Researcher: The target is a hybrid signal transduction histidine kinase and diguanylate cyclase/phosphodiesterase from Alcanivoracaceae, possibly just one domain of it: MSRQEAVDLAVIQELKEVMGADFPRLVVSFVKDGEQRLRAIQGGLVAADVEVVRQQAHSFKGSSGNLGAVRVSALCLEMESAARDGDLAVAASLFDPLREAFESARMRLESL

The starting binder is a 116-residue nanobody: QVQLVESGGGLVQPGGRLRLSCAASGFPSPPLLMQWYRQSPGTERELVAAIFFINGGTDYGDSVKGRFTISRDNAKTTVYLEMNSLKPEDTATYYCSAKAGRQDYWGRGTQVTVSS

Structure prediction before any mutation:
């Protein structure tokens, strides 16, 4: 299995073109949303609330995928699946990789 | 024909609540961003709230943070602005705008008046 790119530059470049001057605002909204979701996921993991983890991972998968944050989206899919199966240990093991992927996507989006 | 139709404006007392609606129709492609702006006589339009359809992210003007909430109806192309703890300073014409197909569209506005 090949490595996962942090972002899909083709998706991002098209968004930048169609959004124009609003693209930086879209990036800010993504970062704010992502930080909020990471806090909610961490809280759900601490509370052993698999449904919170599943719901947040599901939503973050969609929003990150639409923006081209493909590694974030892939990790959210794995976390959602683990939480759906009630496997809190697997879901928890994905949190640090997910946070790192988000930070990587954030840095790439903010440099554009 | 592309249309943005605002509704829900009116007269309300300080501390009151209103909900504005913006119904979008006739767009050849779905909007990417919908926003509320407001303008009082003699001032420039200012951003009130925005919702990005791409990721559901929201943004607010500093003067309304914590008091106003933008949302959308997934079943309809309608965006809402829930306005709480209204102040006389919120008196303005409120305009809906949408970015679609690399173009910006504007509604004709709805009046909100906050007065005792």
């Amino acid at each position: 299995m090949s490595r996962q790119e942090a972002v899909d530059l083709a998706v991002i470049q098209e968004l930048k073109e169609v959004m124009g001057a609003d693209f930086p605002r879209l990036v800010v909204s993504f970062v704010k949303d992502g930080e909020q979701r990471l806090r909610a996921i961490q809280g759900g993991l601490v509370a052993a609330d698999v449904e919170v983890v599943r719901q947040q991972a599901h939503s973050f998968k969609g929003s990150s995928g639409n923006l081209g944050a493909v590694r974030v989206s892939a990790l959210c899919l794995e976390m959602e699946s683990a939480a759906r199966d009630g496997d809190l240990a697997v879901a928890a093991s994905l949190f640090d990789p997910l946070r790192e992927a988000f930070e990587s996507a954030r840095m790439r989006l903010e440099s554009l | 024909q592309v249309q943005l139709v605002e509704s829900g404006g009116g007269l309300v007392q300080p501390g009151g609540r209103l909900r504005l609606s913006c119904a979008a129709s006739g767009f050849p492609s779905p909007p990417l961003l919908m926003q509320w702006y407001r303008q009082s006589p003699g001032t420039e339009r200012e951003l009130v709230a925005a919702i990005f359809f791409i990721n559901g992210g929201t943004d607010y003007g500093d003067s309304v943070k914590g008091r106003f909430t933008i949302s959308r109806d997934n079943a309809k192309t309608t965006v809402y602005l829930e306005m709480n703890s209204l102040k006389p300073e919120d008196t303005a014409t409120y305009y809906c705008s949408a970015k679609a197909g690399r173009q910006d569209y504007w509604g004709r506005g709805t009046q909100v008046t906050v007065s005792s």

Where do they meet?

Modeller: On a helical surface of the target. All structures and binding outcomes here are computed predictions, not measurements. Numbering runs sequentially along each chain, without an antibody scheme.

The binder's CDR1 loop lies against target V18, M19, D22 and R25. CDR2 covers hydrophobic target residues, including L15, M19, L26 and L67, and polar ones such as R25, S29 and N66. CDR3 brings positive charges to target E17 and D22.

Researcher: As a first step, is L32D+F52L predicted to bind more tightly than the starting design?

Modeller: No, far less tightly. Binder L32 in CDR1 rests on target V18 and M19, while F52 in CDR2 spans target M19, R25, L26 and S29. The variant has no reliable pose, but adding a charge and removing the ring plausibly spoil that packing.

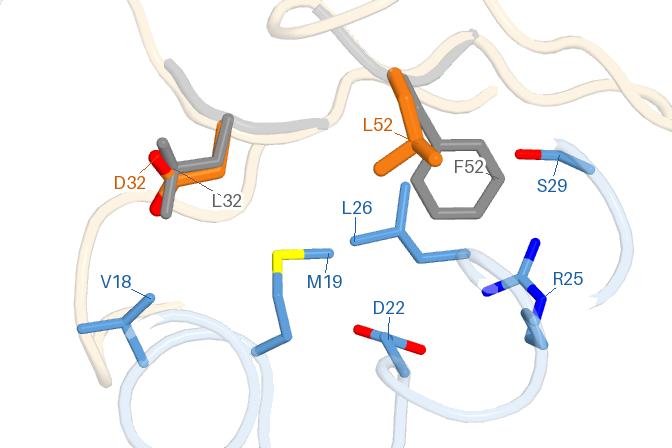
L32D+F52L laid onto the starting pose, with old side chains gray, new ones orange, and target residues including V18, M19 and L26 blue. Throughout, dashed lines are the polar contacts of just the one model drawn; the discussion ignores those that don't recur across predictions.

Researcher: With F52E+T58Y, is modelled binding tightened or loosened?

Modeller: Greatly loosened, by the look of it, with no dependable placement. Glutamate puts a charge where the F52 ring covers target M19 and L26. Binder T58 hydrogen bonds to target K32 through the backbone, and a bulky tyrosine might disturb that. Either change could be responsible.

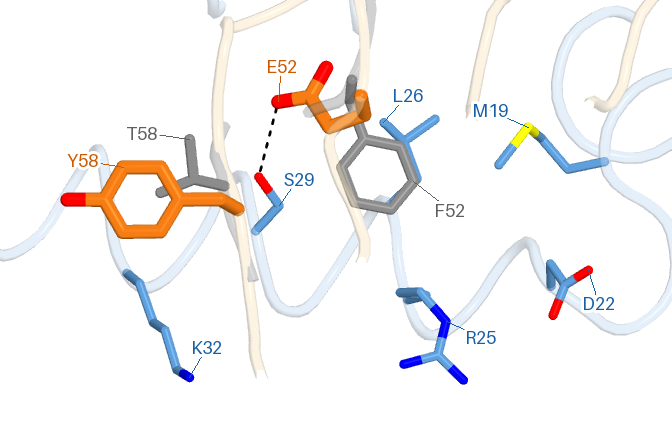
F52E+T58Y beside target M19, R25, L26 and K32.

Researcher: Should N55T+D59Y be considered a gain-of-binding variant?

Modeller: No, it is predicted to lose heavily. In CDR2, N55 hydrogen bonds to target S29 and touches S63 and L67, while binder D59 forms a salt bridge with target R25. The new contacts are uncertain, but tyrosine cannot supply that charge pairing.

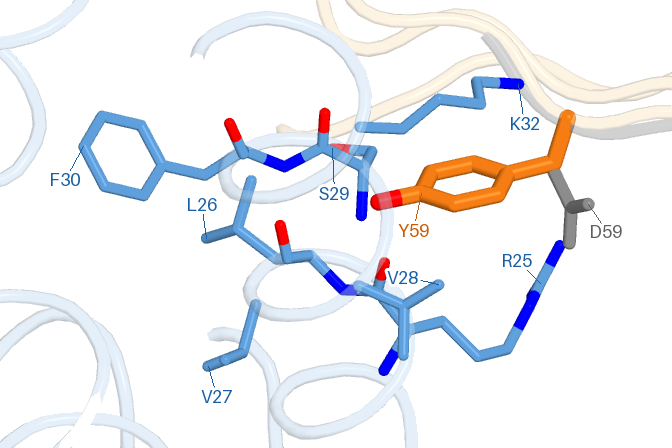
D59Y laid onto the starting pose near target R25, S29 and K32.

Researcher: Does I54K alone bind more tightly than the current lead?

Modeller: No, much less tightly in the prediction, and without a convincing pose. Binder I54 sits against target L15, N66 and L67, with a backbone hydrogen bond to N66. In this version of CDR2, a charged, flexible side chain may fit poorly beside those leucines.

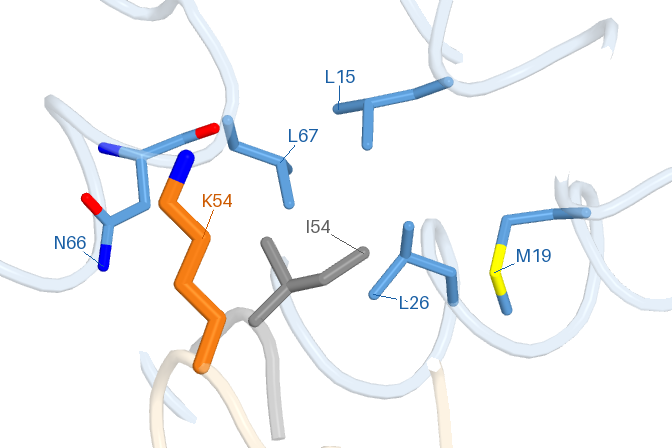
I54K overlaid on the starting pose beside target L15, N66 and L67.

Researcher: Does L33Q+R102V tighten or loosen binding?

Modeller: It loosens predicted binding sharply, leaving the pose unresolved. L33 in CDR1 contacts target M19 and D22, and R102 in CDR3 pairs with target E17 while leaning on V18. The pair gives up both a hydrophobic side chain and a complementary charge, and either could matter.

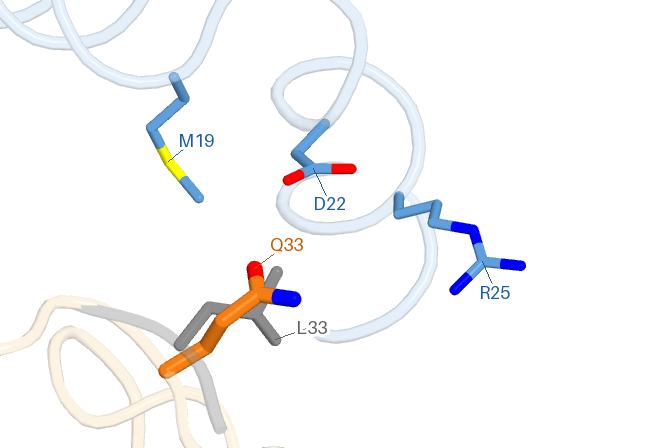
L33Q with target M19, D22 and R25.

Researcher: Does L32I+D59L count as a gain?

Modeller: No, the computed loss is large, and no clear pose emerges. Isoleucine stays hydrophobic but branches differently beside target V18 and M19, while leucine cannot replace the salt bridge from binder D59 to target R25. The starting design remains the current lead.

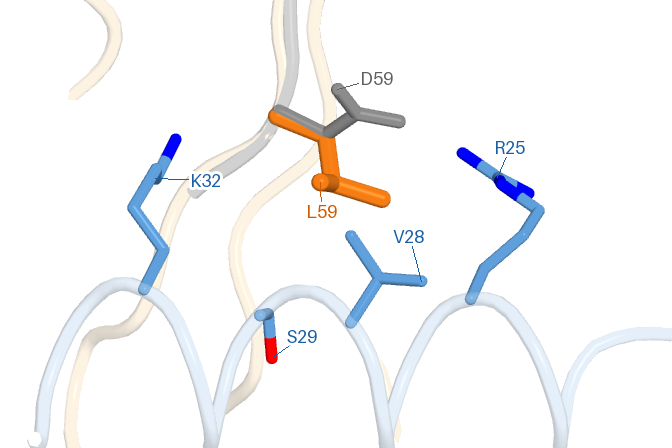
D59L placed on the starting pose near target R25, V28 and K32.

Researcher: Is G57T+R102K expected to bind more tightly?

Modeller: Yes, and both changes carry forward. G57 in CDR2 only grazes target S29, whereas threonine hydrogen bonds to it and packs against S29 and D33. Binder K102 keeps arginine's salt bridge to target E17 and its contact with V18.

The surroundings shift too. Target S29 gains a backbone hydrogen bond with binder T58 and loses its bond with N55. Binder D59 loses its bridge to target R25, and framework K65 comes near the like-charged target K32. Threonine's added contacts are a plausible source of the gain, though this step does not separate the changes.

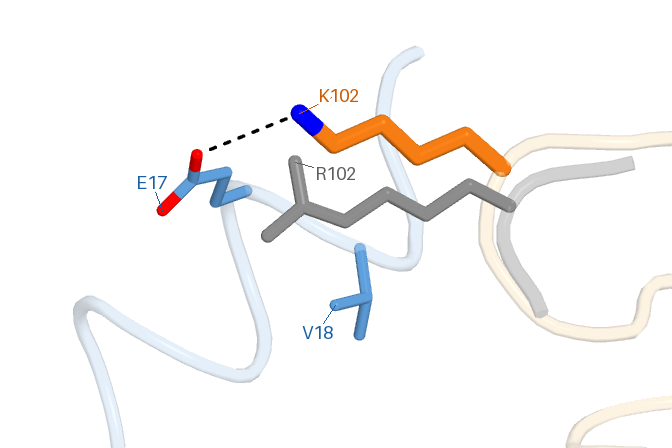
R102K beside target E17 and V18.

Researcher: With T57I+T58S, is binding tightened or loosened?

Modeller: Loosened a great deal, the prediction suggests. Binder I57 touches target S29, F30 and D33, but has no hydroxyl to bond with S29. Binder S58 loses the backbone bond to that same serine, and K102 loses its bridge to target E17. The extra hydrophobic contact apparently cannot offset these polar losses.

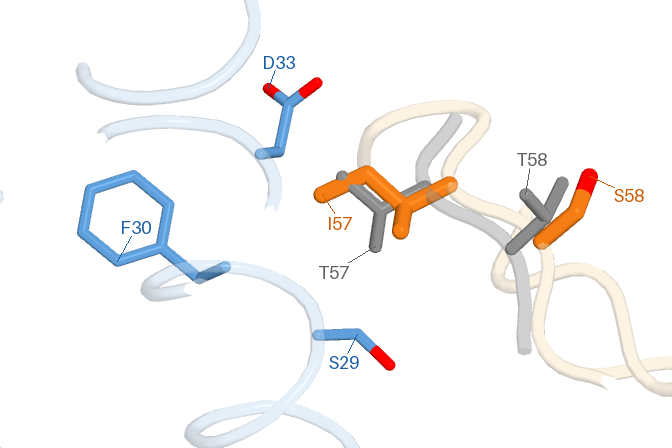
T57I+T58S with target S29, F30 and D33.

Researcher: Is N55D+D59N a gain-of-binding variant?

Modeller: No, predicted binding falls steeply, with no trustworthy pose. In the current lead, binder N55 touches target S63 and binder D59 merely brushes target K32, so these light contacts do not readily explain the size of the loss.

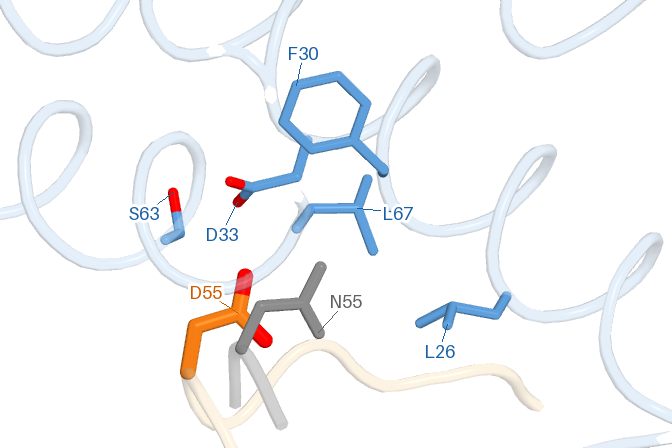
N55D laid onto the lead's pose near target F30, D33, S63 and L67.

Researcher: Does I54K+N55P bind more tightly than the current lead?

Modeller: Yes, it is predicted to, and it becomes the current lead. Where N55 reaches only target S63, proline nestles against L26, F30, S63 and L67. Binder K54 keeps target L15 but gives up isoleucine's contacts with M19 and N66. Binder L32 also leaves target M19, and T58 loses its bond to target S29.

I54K alone does badly in the starting design, so context matters. Proline's nonpolar ring may suit this patch and shape the loop to accommodate lysine, although G57T+R102K is now present too.

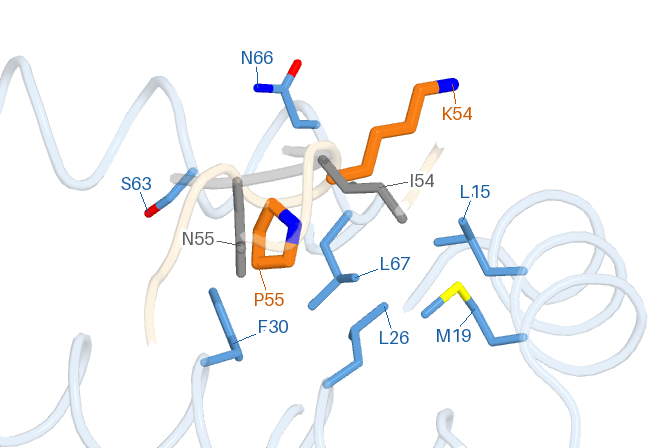
I54K+N55P among target L15, L26, F30, S63 and L67.

Researcher: Is binding tighter or looser with F52Y+P55G?

Modeller: Far looser, as modelled, and the placement is uncertain. Tyrosine adds a hydroxyl to the ring lying on target M19 and L26. Glycine removes proline's rigidity and the atoms that meet target F30 and L67. Either could unsettle CDR2.

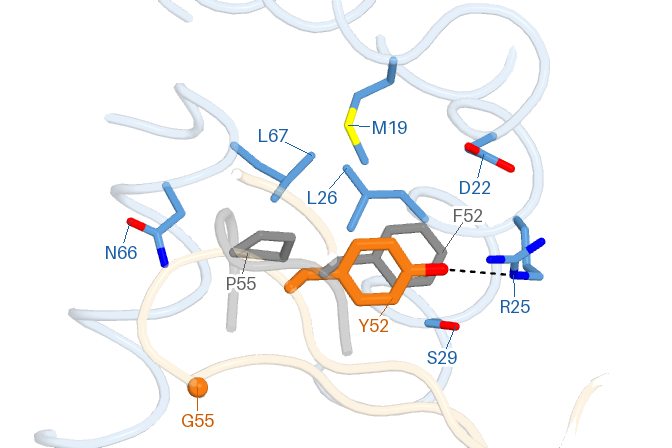
F52Y+P55G near target M19, L26, S29 and L67.

Researcher: Should T57G be considered a gain?

Modeller: No, it brings a large predicted loss and no reliable pose. This reversion removes the side chain that bonds to target S29 and touches D33. As a lone change, it shows that the current lead depends on T57.

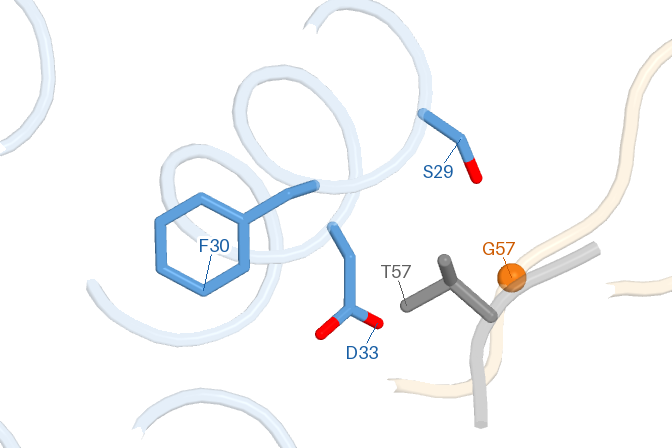
T57G beside target S29, F30 and D33.

Researcher: Does L32I+F52S hold the target more tightly?

Modeller: No, predicted binding is much weaker, with no settled arrangement. Isoleucine reshapes the side chain touching target V18, and serine is probably too small and polar to replace the F52 ring across target M19, R25, L26 and S29.

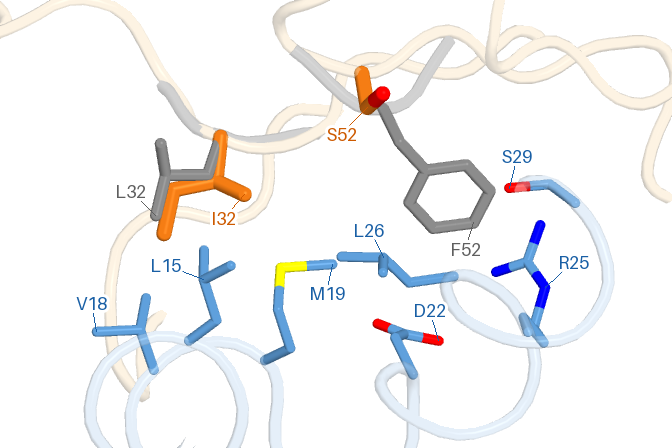
L32I+F52S overlaid on the lead's pose near target V18, M19, R25 and L26.

Researcher: Does P55A+T57D tighten or loosen the interaction?

Modeller: It is expected to loosen it greatly, and the new contacts are unclear. Alanine offers less surface than proline to target L26, F30 and L67. Aspartate replaces the threonine bonded to target S29 and may repel the nearby D33.

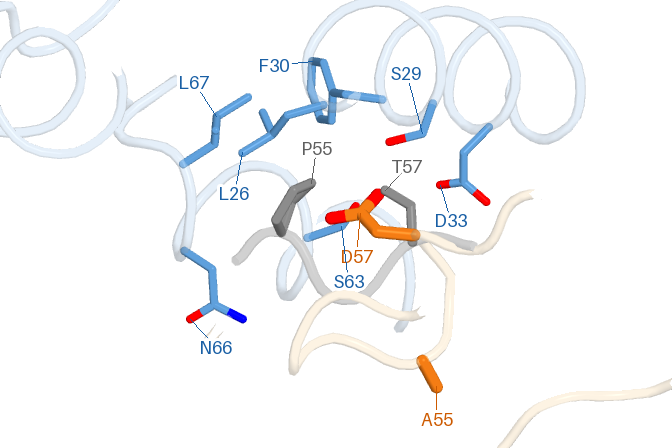
P55A+T57D placed on the lead's pose near target S29, F30, D33 and L67.

Researcher: Should D59E be considered a gain-of-binding variant?

Modeller: Yes, it gains predicted binding and joins the current lead. Binder D59 has no lasting target contact at this point, whereas glutamate restores the salt bridge with target R25. The charge is the same, so the extra methylene probably supplies the reach.

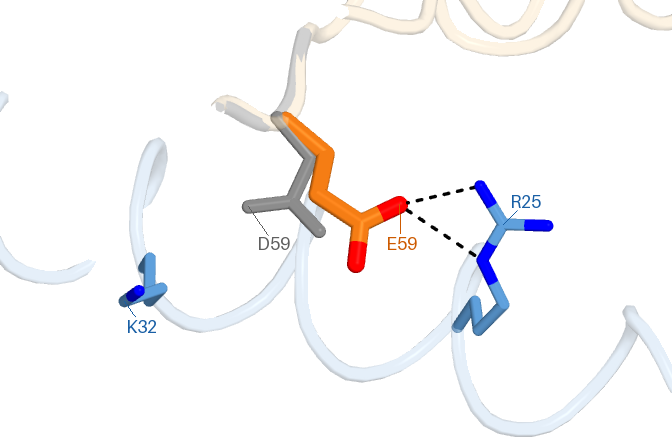
D59E with target R25 and K32.

Researcher: Does K54H+K102R bind more tightly than that lead?

Modeller: No, far less tightly by prediction, with no dependable pose. Binder K54 lies against target L15, and K102 against target E17 and V18, now without a salt bridge. Histidine's ring may fit poorly, but arginine is present in the starting interface, and the contacts do not settle the cause.

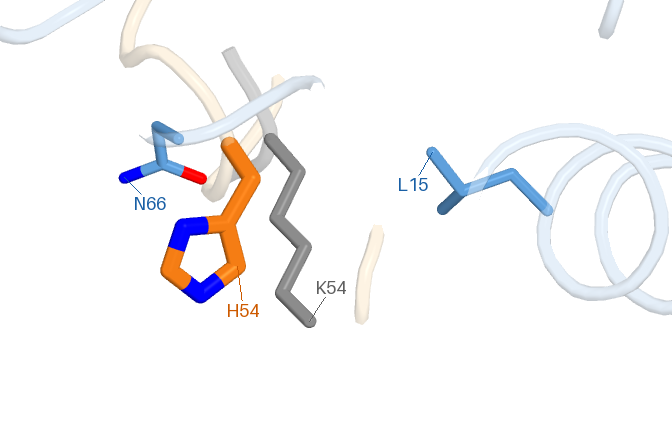
K54H laid onto the lead's pose beside target L15 and N66.

Researcher: With F52N+F53H, is binding tightened or loosened?

Modeller: Strongly loosened in the model, which cannot place it with confidence. Asparagine removes the broad ring covering target M19 and L26. Binder F53 makes no consistent target contact, though changing it could affect the shape of CDR2.

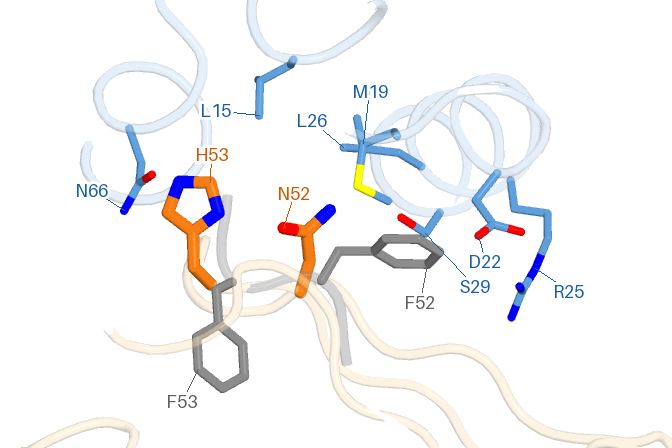
F52N+F53H overlaid on the lead's pose near target L15, M19, R25 and L26.

Researcher: Is Q35W+P55L a gain?

Modeller: No, it is a large computed loss, with an uncertain pose. Q35 in CDR1 hydrogen bonds to target R25, and tryptophan lacks its accepting oxygen. Leucine could offer hydrophobic surface to target L26, F30 and L67, but may crowd them or release proline's constraint on the backbone.

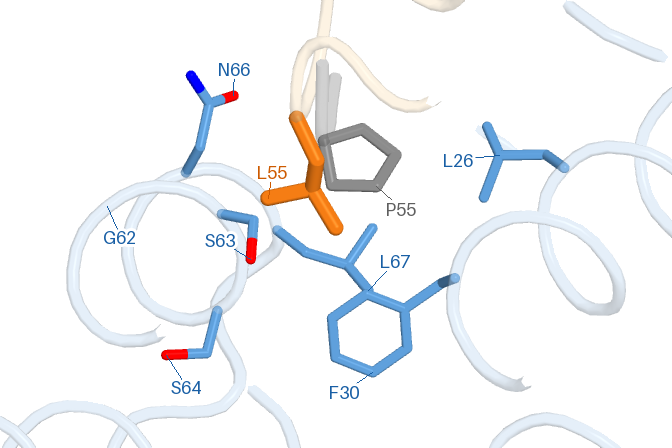
P55L placed on the lead's pose near target L26, F30, S63 and L67.

Researcher: Which design is best overall?

Modeller: The one carrying I54K+N55P+G57T+D59E+R102K, with a confidently modelled interface and far better predicted binding than the start: QVQLVESGGGLVQPGGRLRLSCAASGFPSPPLLMQWYRQSPGTERELVAAIFFKPGTTEYGDSVKGRFTISRDNAKTTVYLEMNSLKPEDTATYYCSAKAGKQDYWGRGTQVTVSS

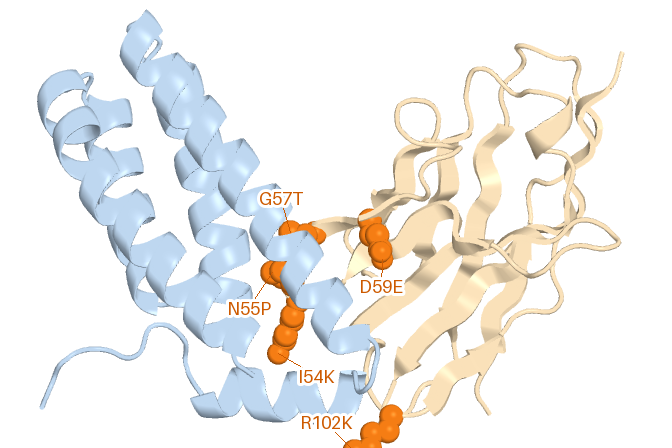
The final complex, with the target pale blue, the binder pale orange, and side chains that differ from the start as orange spheres.

Researcher: What does this target want from a binder?

Modeller: The predictions favor a CDR2 that combines close packing with well-placed polar groups. That means phenylalanine at 52 over target M19 and L26, proline at 55 against target F30 and L67, threonine at 57 bonding to target S29, and glutamate at 59 reaching target R25. Single changes support T57 and E59, while the evidence for F52 and P55 comes from pairs. Lysine at 54 is favored only in designs that also have P55.

Around that core, binder L32 and L33 cover target V18 and M19, and binder Q35 bonds to target R25. In CDR3, K99 pairs with target D22, and K102 rests on target E17 and V18. Like charges remain close between binder K65 and target K32, and between binder D104 and target D22, at an untested cost.

The predictions argue against replacing F52 or P55, stripping the hydroxyl from 57, or removing the negative charge at 59. Even conservative swaps appear in pairs with large predicted losses, so similar chemistry should not be assumed to preserve the fit.